The starting design is a helical minibinder of 84 residues that sits against a bacterial toxin of the RelE/ParE family, from a type II toxin-antitoxin system.

Target sequence: MVQVHISRPAEADLEHIFAVSLERWGEDGRARYLALVKAAFHAIASDPKGPTTRDRSALLAGTRSLHLRHVPGDHRVRDPVHVIFYRAGRASVEIVRVLHERMDPGDHLPRPSSRRRARRR

Starting design: SKKERFRRFVRSFLKSMGIDDMDIAFLLIYLAPVANAKNLPPSLSKEEILKQVKKGLEVLFPDDEKKREEVYKKFEEELEKALQ

Folding the sequences together gives this model.
């Protein structure tokens, strides 16, 4: 079974998302959004290069994305607006970020290790 | 910080229960608002923590009542020890 690892930045993204979900839609809305995100991570682990995922290598080598609107099933979330950015290896998936669809992902993805001094721009 | 110690406590407990890293992360995220409640009395904070854990377990393990009950009961025991 492919393991899913959630990066620290992605954990922080999710904390913010669920705090907003709780404020706007209450406990039930937060629970539904959490279930949707969990289903999305499972979908990514099952088919990392599936037809609803996007190649994002132009932003960061090896990176793909899945918009929550493409997660199958009856998750009862009316208009999910977040995009999951991830990297897939042979045995694992790393969730890199979870960003609002209107955010510029180029401003929020980690720099490749071969690109020195990402914090010196 | 108090938040980071709480997160380590919860993570260590959940790992000891055999819960995978993804579910651990989701439960920690679910508990984040309670972990930041600086103004609550200690007993009220405990009650709210347990409430949120119960709800998080229902979301994570909707079809496994035995697992939810086992994890909840053991967490309550470990939380009591940690608060003494």
């Amino acid at each position: 079974m492919v393991q899913v690892h959630i990066s620290r930045p992605a954990e922080a993204d999710l904390e913010h998302i669920f705090a907003v979900s709780l404020e706007r839609w209450g406990e039930d809305g937060r629970a539904r959004y959490l279930a949707l995100v969990k289903a999305a991570f499972h979908a990514i682990a099952s088919d990392p290069k599936g037809p609803t995922t996007r190649d994002r290598s132009a932003l960061l080598a090896g990176t793909r994305s899945l918009h929550l609107r493409h997660v199958p099933g009856d998750h009862r979330v009316r208009d999910p607006v977040h995009v999951i950015f991830y990297r897939a290896g042979r045995a694992s998936v790393e969730i890199v970020r979870v960003l609002h669809e209107r955010m510029d992902p180029g401003d929020h993805l980690p720099r490749p290790s071969s690109r020195r001094r990402a914090r010196r721009r | 910080s108090k938040k980071e110690r709480f997160r380590r406590f919860v993570r260590s407990f959940l790992k000891s229960m055999g819960i995978d890293d993804m579910d651990i992360a989701f439960l920690l995220i679910y508990l984040a608002p309670v972990a930041n409640a600086k103004n609550l009395p200690p007993s009220l904070s405990k009650e709210e923590i347990l409430k949120q854990v119960k709800k998080g377990l229902e979301v994570l393990f909707p079809d496994d009542e035995k697992k939810r009950e086992e994890v909840y009961k053991k967490f309550e025991e470990e939380l009591e020890k940690a608060l003494q």

All structures and binding outcomes here are computed predictions, not measurements.

The binder's second helix lays Met22, Phe26, Ile29 and Tyr30 along a largely nonpolar surface that includes target Val4, Leu14, Phe18, Leu34, Val37 and Phe41. Its third helix runs alongside, reaching from target Glu27 to Lys38, while Arg7 on its first helix forms salt bridges with target Glu11 and Glu15. Each round mutates the working design, the best found so far, and is judged against it.

Round 1 makes M22D in the second helix, where the methionine rests against target Val4, Lys38, Phe41 and His42. M22D in the binder is predicted to weaken binding. The aspartate only grazes Val4, and binder Leu60 loses its backbone hydrogen bond to target Lys38. A short, charged side chain probably cannot cover this patch as methionine does, and Met22 stays.

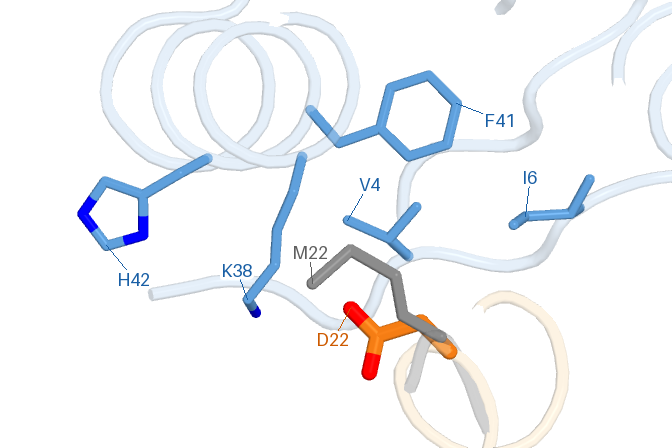
M22D near target Val4, Lys38, Phe41 and His42, with the old side chain in gray, the new one in orange and target residues in blue. Dashes in these pictures mark polar contacts in a single prediction; the text follows the consensus of the predictions, so the two can differ.

Round 2 tries D23T next door, replacing an aspartate that pairs with target Lys38. With D23T, the modelled binder holds the target about as firmly. Threonine finds no lasting partner, but binder Lys51 and Lys55 gain salt bridges to target Glu27 and Asp28, which may offset the loss. The mutation is not kept.

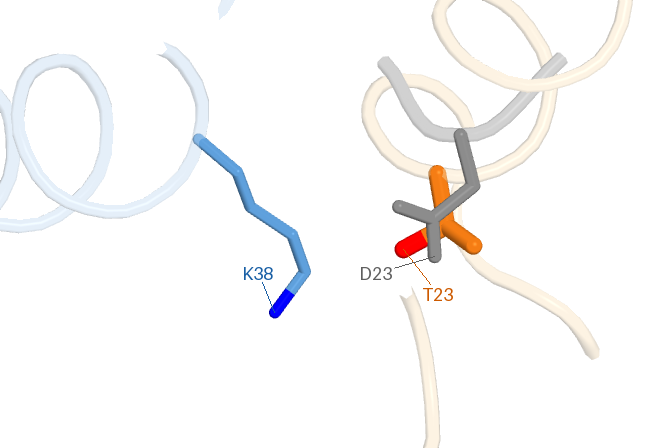
D23T beside target Lys38.

Round 3 combines M22I+F26W+Y30Q+A32K, all on the second helix. Binder Met22 and Phe26 share target Lys38 and Phe41, Tyr30 meets target Arg30 and Leu34, and Ala32 touches target Glu15. When these mutations are applied, predicted binding weakens sharply. No reliable bound arrangement emerges, so contacts cannot explain the loss or single out a cause.

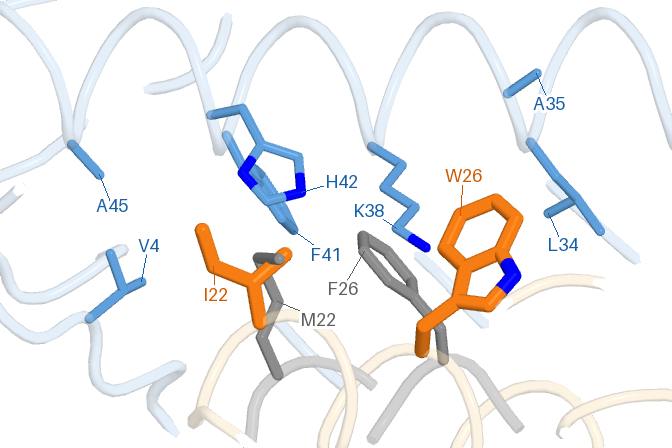
F26W and M22I among target Val4, Leu34, Lys38 and Phe41.

Round 4 turns to the third helix with V59M, where valine lies against target Ala31, Leu34 and Ala35. V59M is expected to weaken binding. Methionine keeps Leu34 but loses both alanines, suggesting that compact valine fits this spot better than a long, flexible chain.

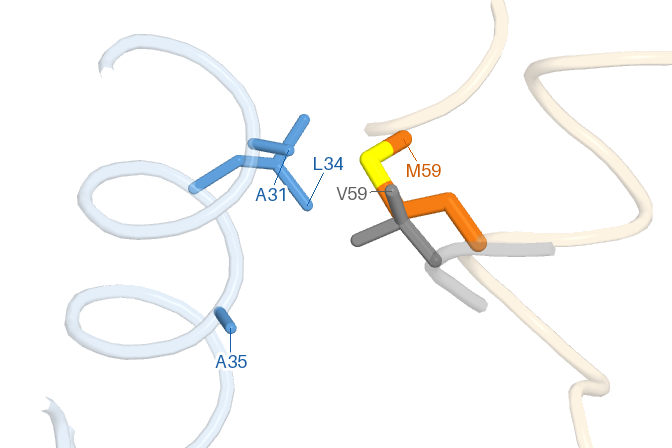
V59M facing target Ala31, Leu34 and Ala35.

Round 5 makes Y30W. The binder's tyrosine leans on target Arg30 and Leu34, with a backbone hydrogen bond to the arginine. Y30W in the binder is predicted to strengthen binding. Tryptophan preserves those interactions and also reaches target Ala31, so its broader ring probably buries more of the target helix. Y30W enters the working design.

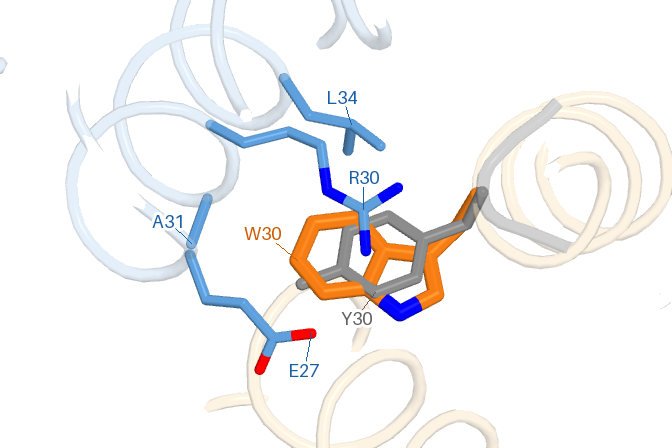
Y30W with target Glu27, Arg30, Ala31 and Leu34.

Round 6 repeats M22D on this new background, where the methionine still covers target Val4, Lys38, Phe41 and His42. With M22D, the modelled binder holds the target less firmly. Aspartate retains only Val4, and the backbone hydrogen bond from binder Leu60 to target Lys38 disappears again. Lost packing remains the likely cause.

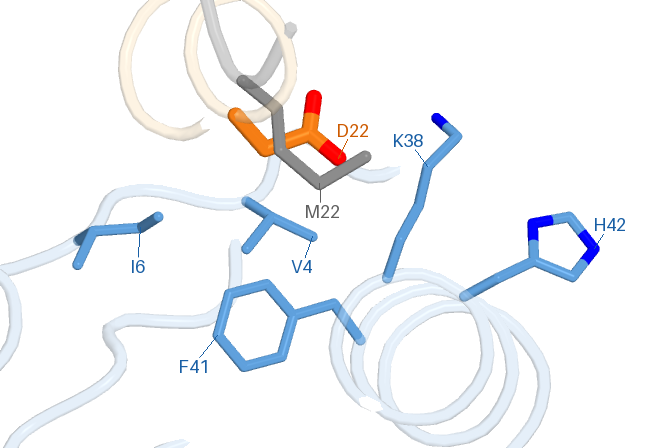
M22D beside target Val4, Ile6, Lys38, Phe41 and His42.

Round 7 tests K55A, removing a third-helix lysine that now pairs with target Asp28. When K55A is applied, predicted binding persists essentially unchanged. Alanine makes no stable contact, which suggests that the salt bridge is worth little, as is common where water competes for the charges. Lys55 stays.

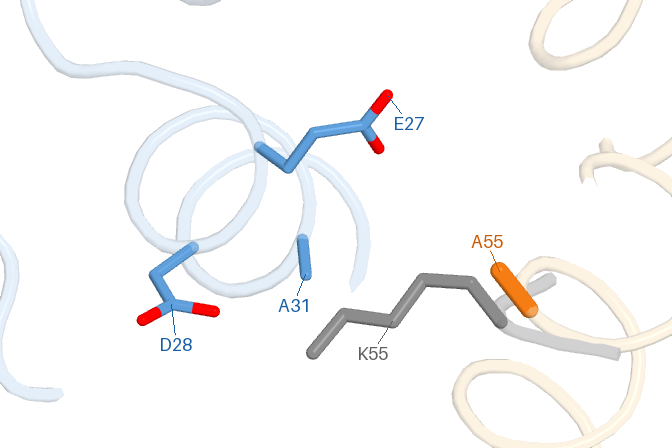
K55A near target Glu27, Asp28 and Ala31.

Round 8 applies M22L+D23W+W30Y+Q52R. Binder Met22 and Asp23 both engage target Lys38, Trp30 covers target Arg30, Ala31 and Leu34, and Gln52 hydrogen-bonds to target Glu27 and Arg30. The combination is expected to weaken binding greatly. The salt bridge at position 23 is lost, the tyrosine leaves target Ala31 and Leu34, and the new arginine sits close to target Arg30. Poorer packing and charge repulsion may both contribute.

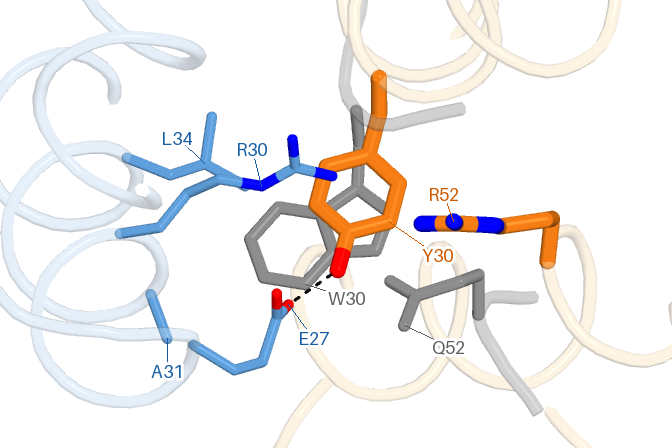
W30Y and Q52R around target Glu27, Arg30, Ala31 and Leu34.

Round 9 introduces D23E+F26Y+A32H+P33Q. Binder Asp23 pairs with target Lys38, Phe26 nestles among target Leu34, Val37, Lys38 and Phe41, Ala32 meets target Glu15, and Pro33 brushes target Arg30. This set in the binder is predicted to weaken binding severely. The binder cannot be placed on the target with confidence, leaving no contacts to interpret.

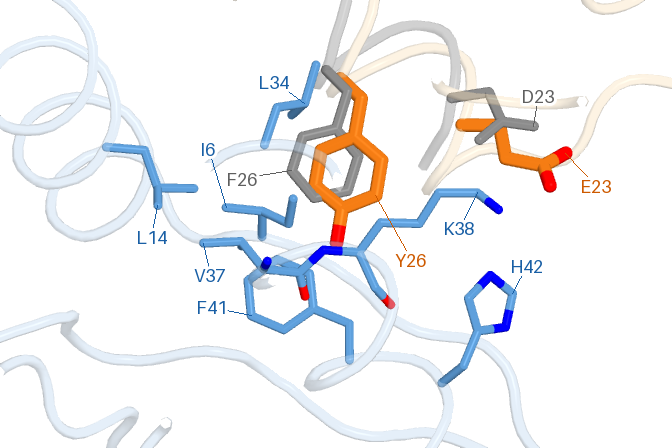
F26Y and D23E with target Leu34, Val37, Lys38 and Phe41.

Round 10 tries M22E+W30Y+Q52H+K55Q. The methionine covers the patch around target Phe41, the tryptophan and glutamine share target Arg30, and the lysine pairs with target Asp28. With these mutations, the modelled binder holds the target far less firmly. Positions 30, 52 and 55 all still make contact, but the glutamate reaches only target Val4, and binder Leu60 loses its hydrogen bond. This resembles M22D, although the other mutations may share the responsibility.

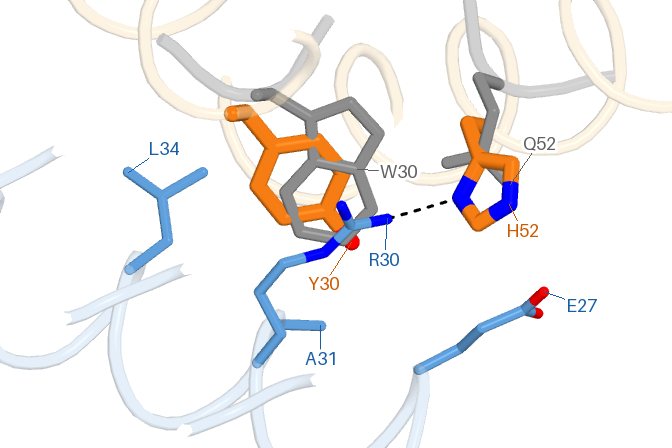
W30Y and Q52H beside target Glu27, Arg30, Ala31 and Leu34.

Round 11 makes K3N+M22F+W30V+Q52H. Binder Lys3, on the first helix, skims target Glu15, while Met22 lies by target Phe41, and Trp30 and Gln52 by target Arg30. When the set is applied, predicted binding falls steeply. Phenylalanine keeps most of methionine's partners, but valine touches only target Leu34, and histidine lacks glutamine's hydrogen bonds. The thinned interface around target Arg30 is a plausible cause.

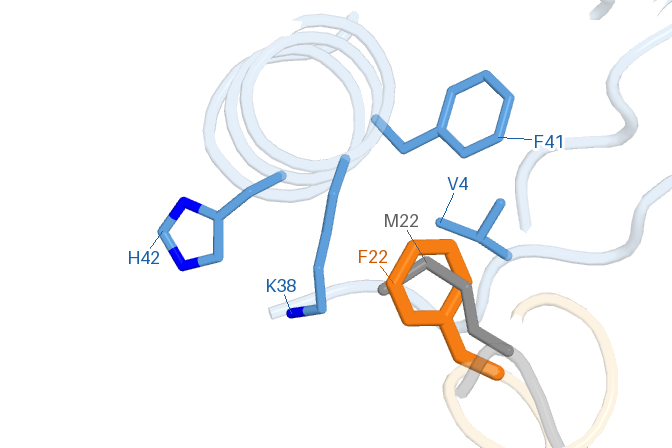
M22F against target Val4, Lys38, Phe41 and His42.

Round 12 combines K3Y+I29L+W30V+L60E. Besides binder Lys3 and Trp30, it alters Ile29, which rests on target Glu11, Leu14, Glu15 and Phe18, and Leu60, with its backbone bond to target Lys38. The combination is expected to weaken binding greatly. Leucine keeps most of isoleucine's contacts and glutamate gains a salt bridge to Lys38, but valine again reaches only target Leu34. Losing the large ring probably matters, though it is not tested alone here.

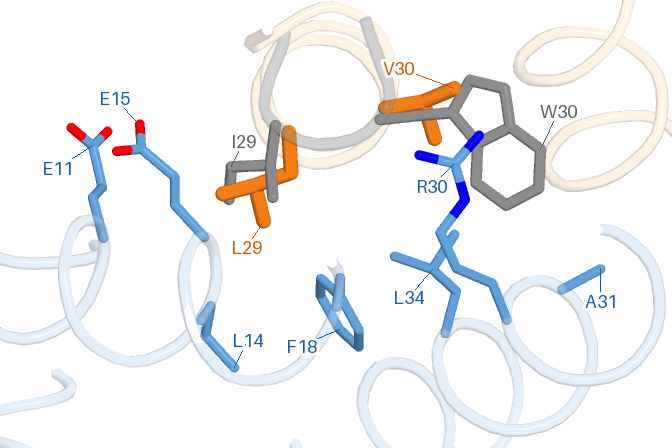
I29L and W30V with target Leu14, Glu15, Phe18, Arg30 and Leu34.

Round 13 applies M22R+F26Y+Q52D+K55R. Binder Met22 and Phe26 both lie on target Phe41, Gln52 bonds to target Glu27 and Arg30, and Lys55 pairs with target Asp28. These mutations in the binder are predicted to weaken binding sharply. Binder Arg22 retains only target Val4, and Asp23 loses its salt bridge. The new aspartate pairs with target Arg30 but also approaches the like-charged Glu27, so repulsion may add to the lost packing.

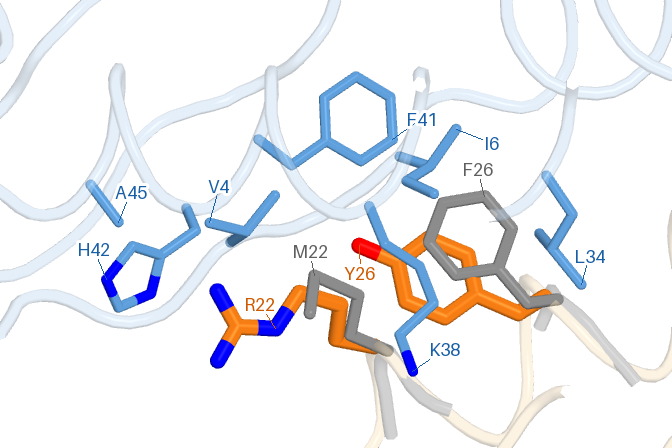
F26Y and M22R among target Val4, Ile6, Leu34, Lys38 and Phe41.

Round 14 tests I29T, at the isoleucine touching target Glu11, Leu14, Glu15 and Phe18. With I29T, the modelled binder holds the target about as firmly. Threonine keeps all but Glu11, which binder Ala25 now touches, and binder Phe26 gains target Phe18. This partly polar site appears to accept a smaller branched residue, but the working design is left as it is.

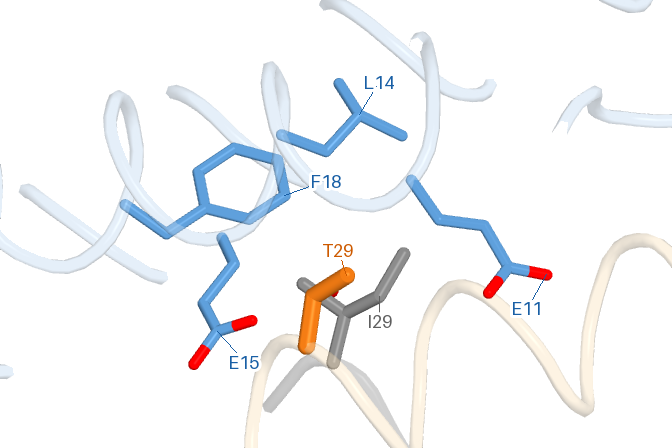
I29T facing target Glu11, Leu14, Glu15 and Phe18.

Round 15 makes W30D, replacing the ring that covers target Arg30, Ala31 and Leu34. When W30D is applied, predicted binding weakens severely. Aspartate forms a salt bridge with Arg30, but the ring's packing is gone, binder Gln52 loses its hydrogen bonds, and binder Val59 loses target Ala31. The ring apparently supports neighbouring contacts in a way that a charge pair cannot.

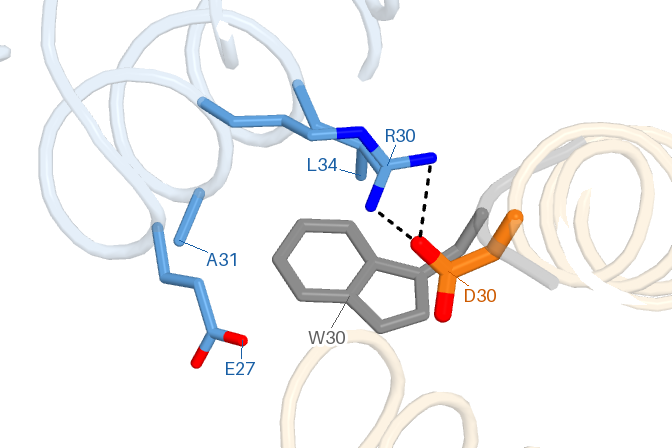
W30D near target Glu27, Arg30, Ala31 and Leu34.

Round 16 tries V59I, where the valine now touches target Ala31 and Leu34. V59I is expected to weaken binding. Isoleucine keeps both and adds target Ala35, so the contacts do not explain the result. Since methionine also fares worse, there may be little room here for anything larger than valine.

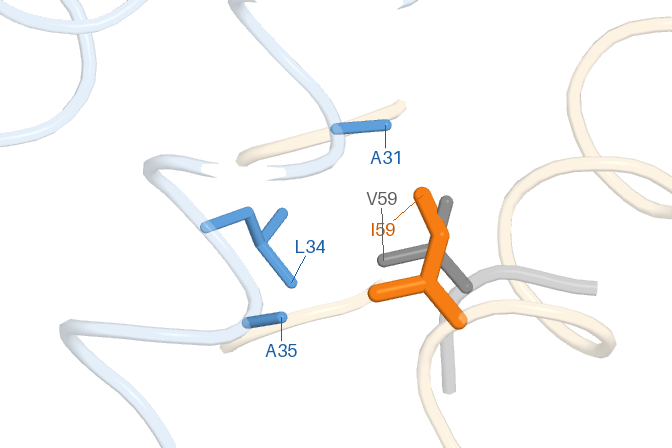
V59I against target Ala31, Leu34 and Ala35.

Round 17 introduces M22D+A25V+I29T+L60I. Binder Met22 covers target Val4, Lys38, Phe41 and His42, Ala25 just reaches target Ile6, Ile29 lies by target Leu14 and Phe18, and Leu60 has its backbone bond to target Lys38. This set in the binder is predicted to strengthen binding, and it is carried forward. Aspartate now contacts target Val4 and Ile6, valine sits against target Ile6 and Glu11, threonine keeps target Leu14, Glu15 and Phe18, and isoleucine rests on target Lys38. Binder Arg11 gains a salt bridge to target Glu11, and the Phe26 and Trp30 rings reach target Phe18 and Glu27 respectively, although binder Gln52 loses its bond to target Arg30.

Alone, M22D is unfavorable and I29T neutral. Added packing from binder Val25 may compensate for the missing methionine, but neither A25V nor L60I is tested separately, so the gain belongs to the combination.

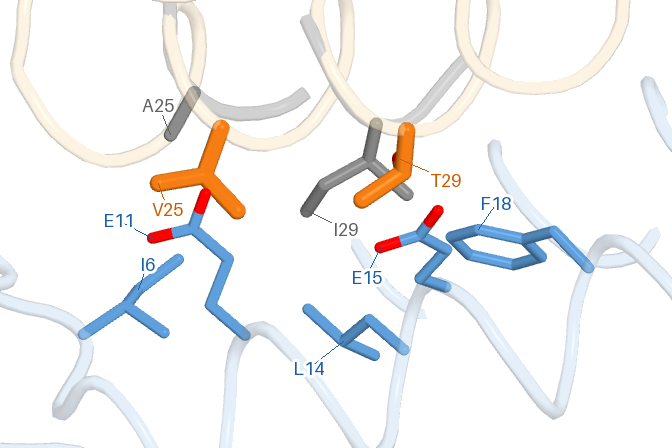
I29T and A25V with target Ile6, Glu11, Leu14, Glu15 and Phe18.

The best design overall carries M22D+A25V+I29T+Y30W+L60I. It is predicted to bind far better than the starting design, with a confidently modelled interface.

Final design: SKKERFRRFVRSFLKSMGIDDDDIVFLLTWLAPVANAKNLPPSLSKEEILKQVKKGLEVIFPDDEKKREEVYKKFEEELEKALQ

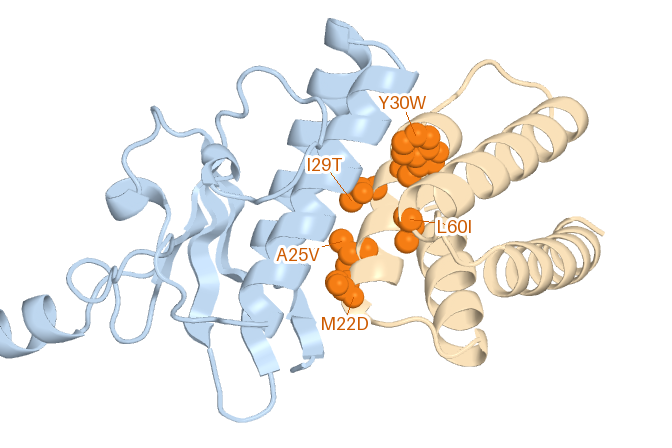
The whole final complex, with the target in pale blue, the binder in pale orange and side chains that differ from the start as orange spheres.

Against this target, the predictions favor a second helix that covers the nonpolar surface closely. The clearest preference is for a large aromatic at binder position 30, over target Arg30, Ala31 and Leu34, where tryptophan surpasses tyrosine and aspartate does far worse. Binder Phe26 fills the neighbouring site by target Val37 and Phe41 and seems worth preserving, though its replacements are tested only in combinations. Position 29 accepts isoleucine or threonine, and position 59 prefers valine to the larger residues tried. Position 22 favors methionine over aspartate as a lone change, yet accepts aspartate alongside binder Val25, Thr29 and Ile60.

Polar contacts surround this core: the first helix offers basic residues to target Glu11 and Glu15, and binder Gln52 bonds to target Glu27. The salt bridges of binder Asp23 and Lys55 can each be removed at little predicted cost. The predictions argue against shrinking position 30, enlarging position 59, or trading a well-packed side chain for a charge without supplying packing nearby.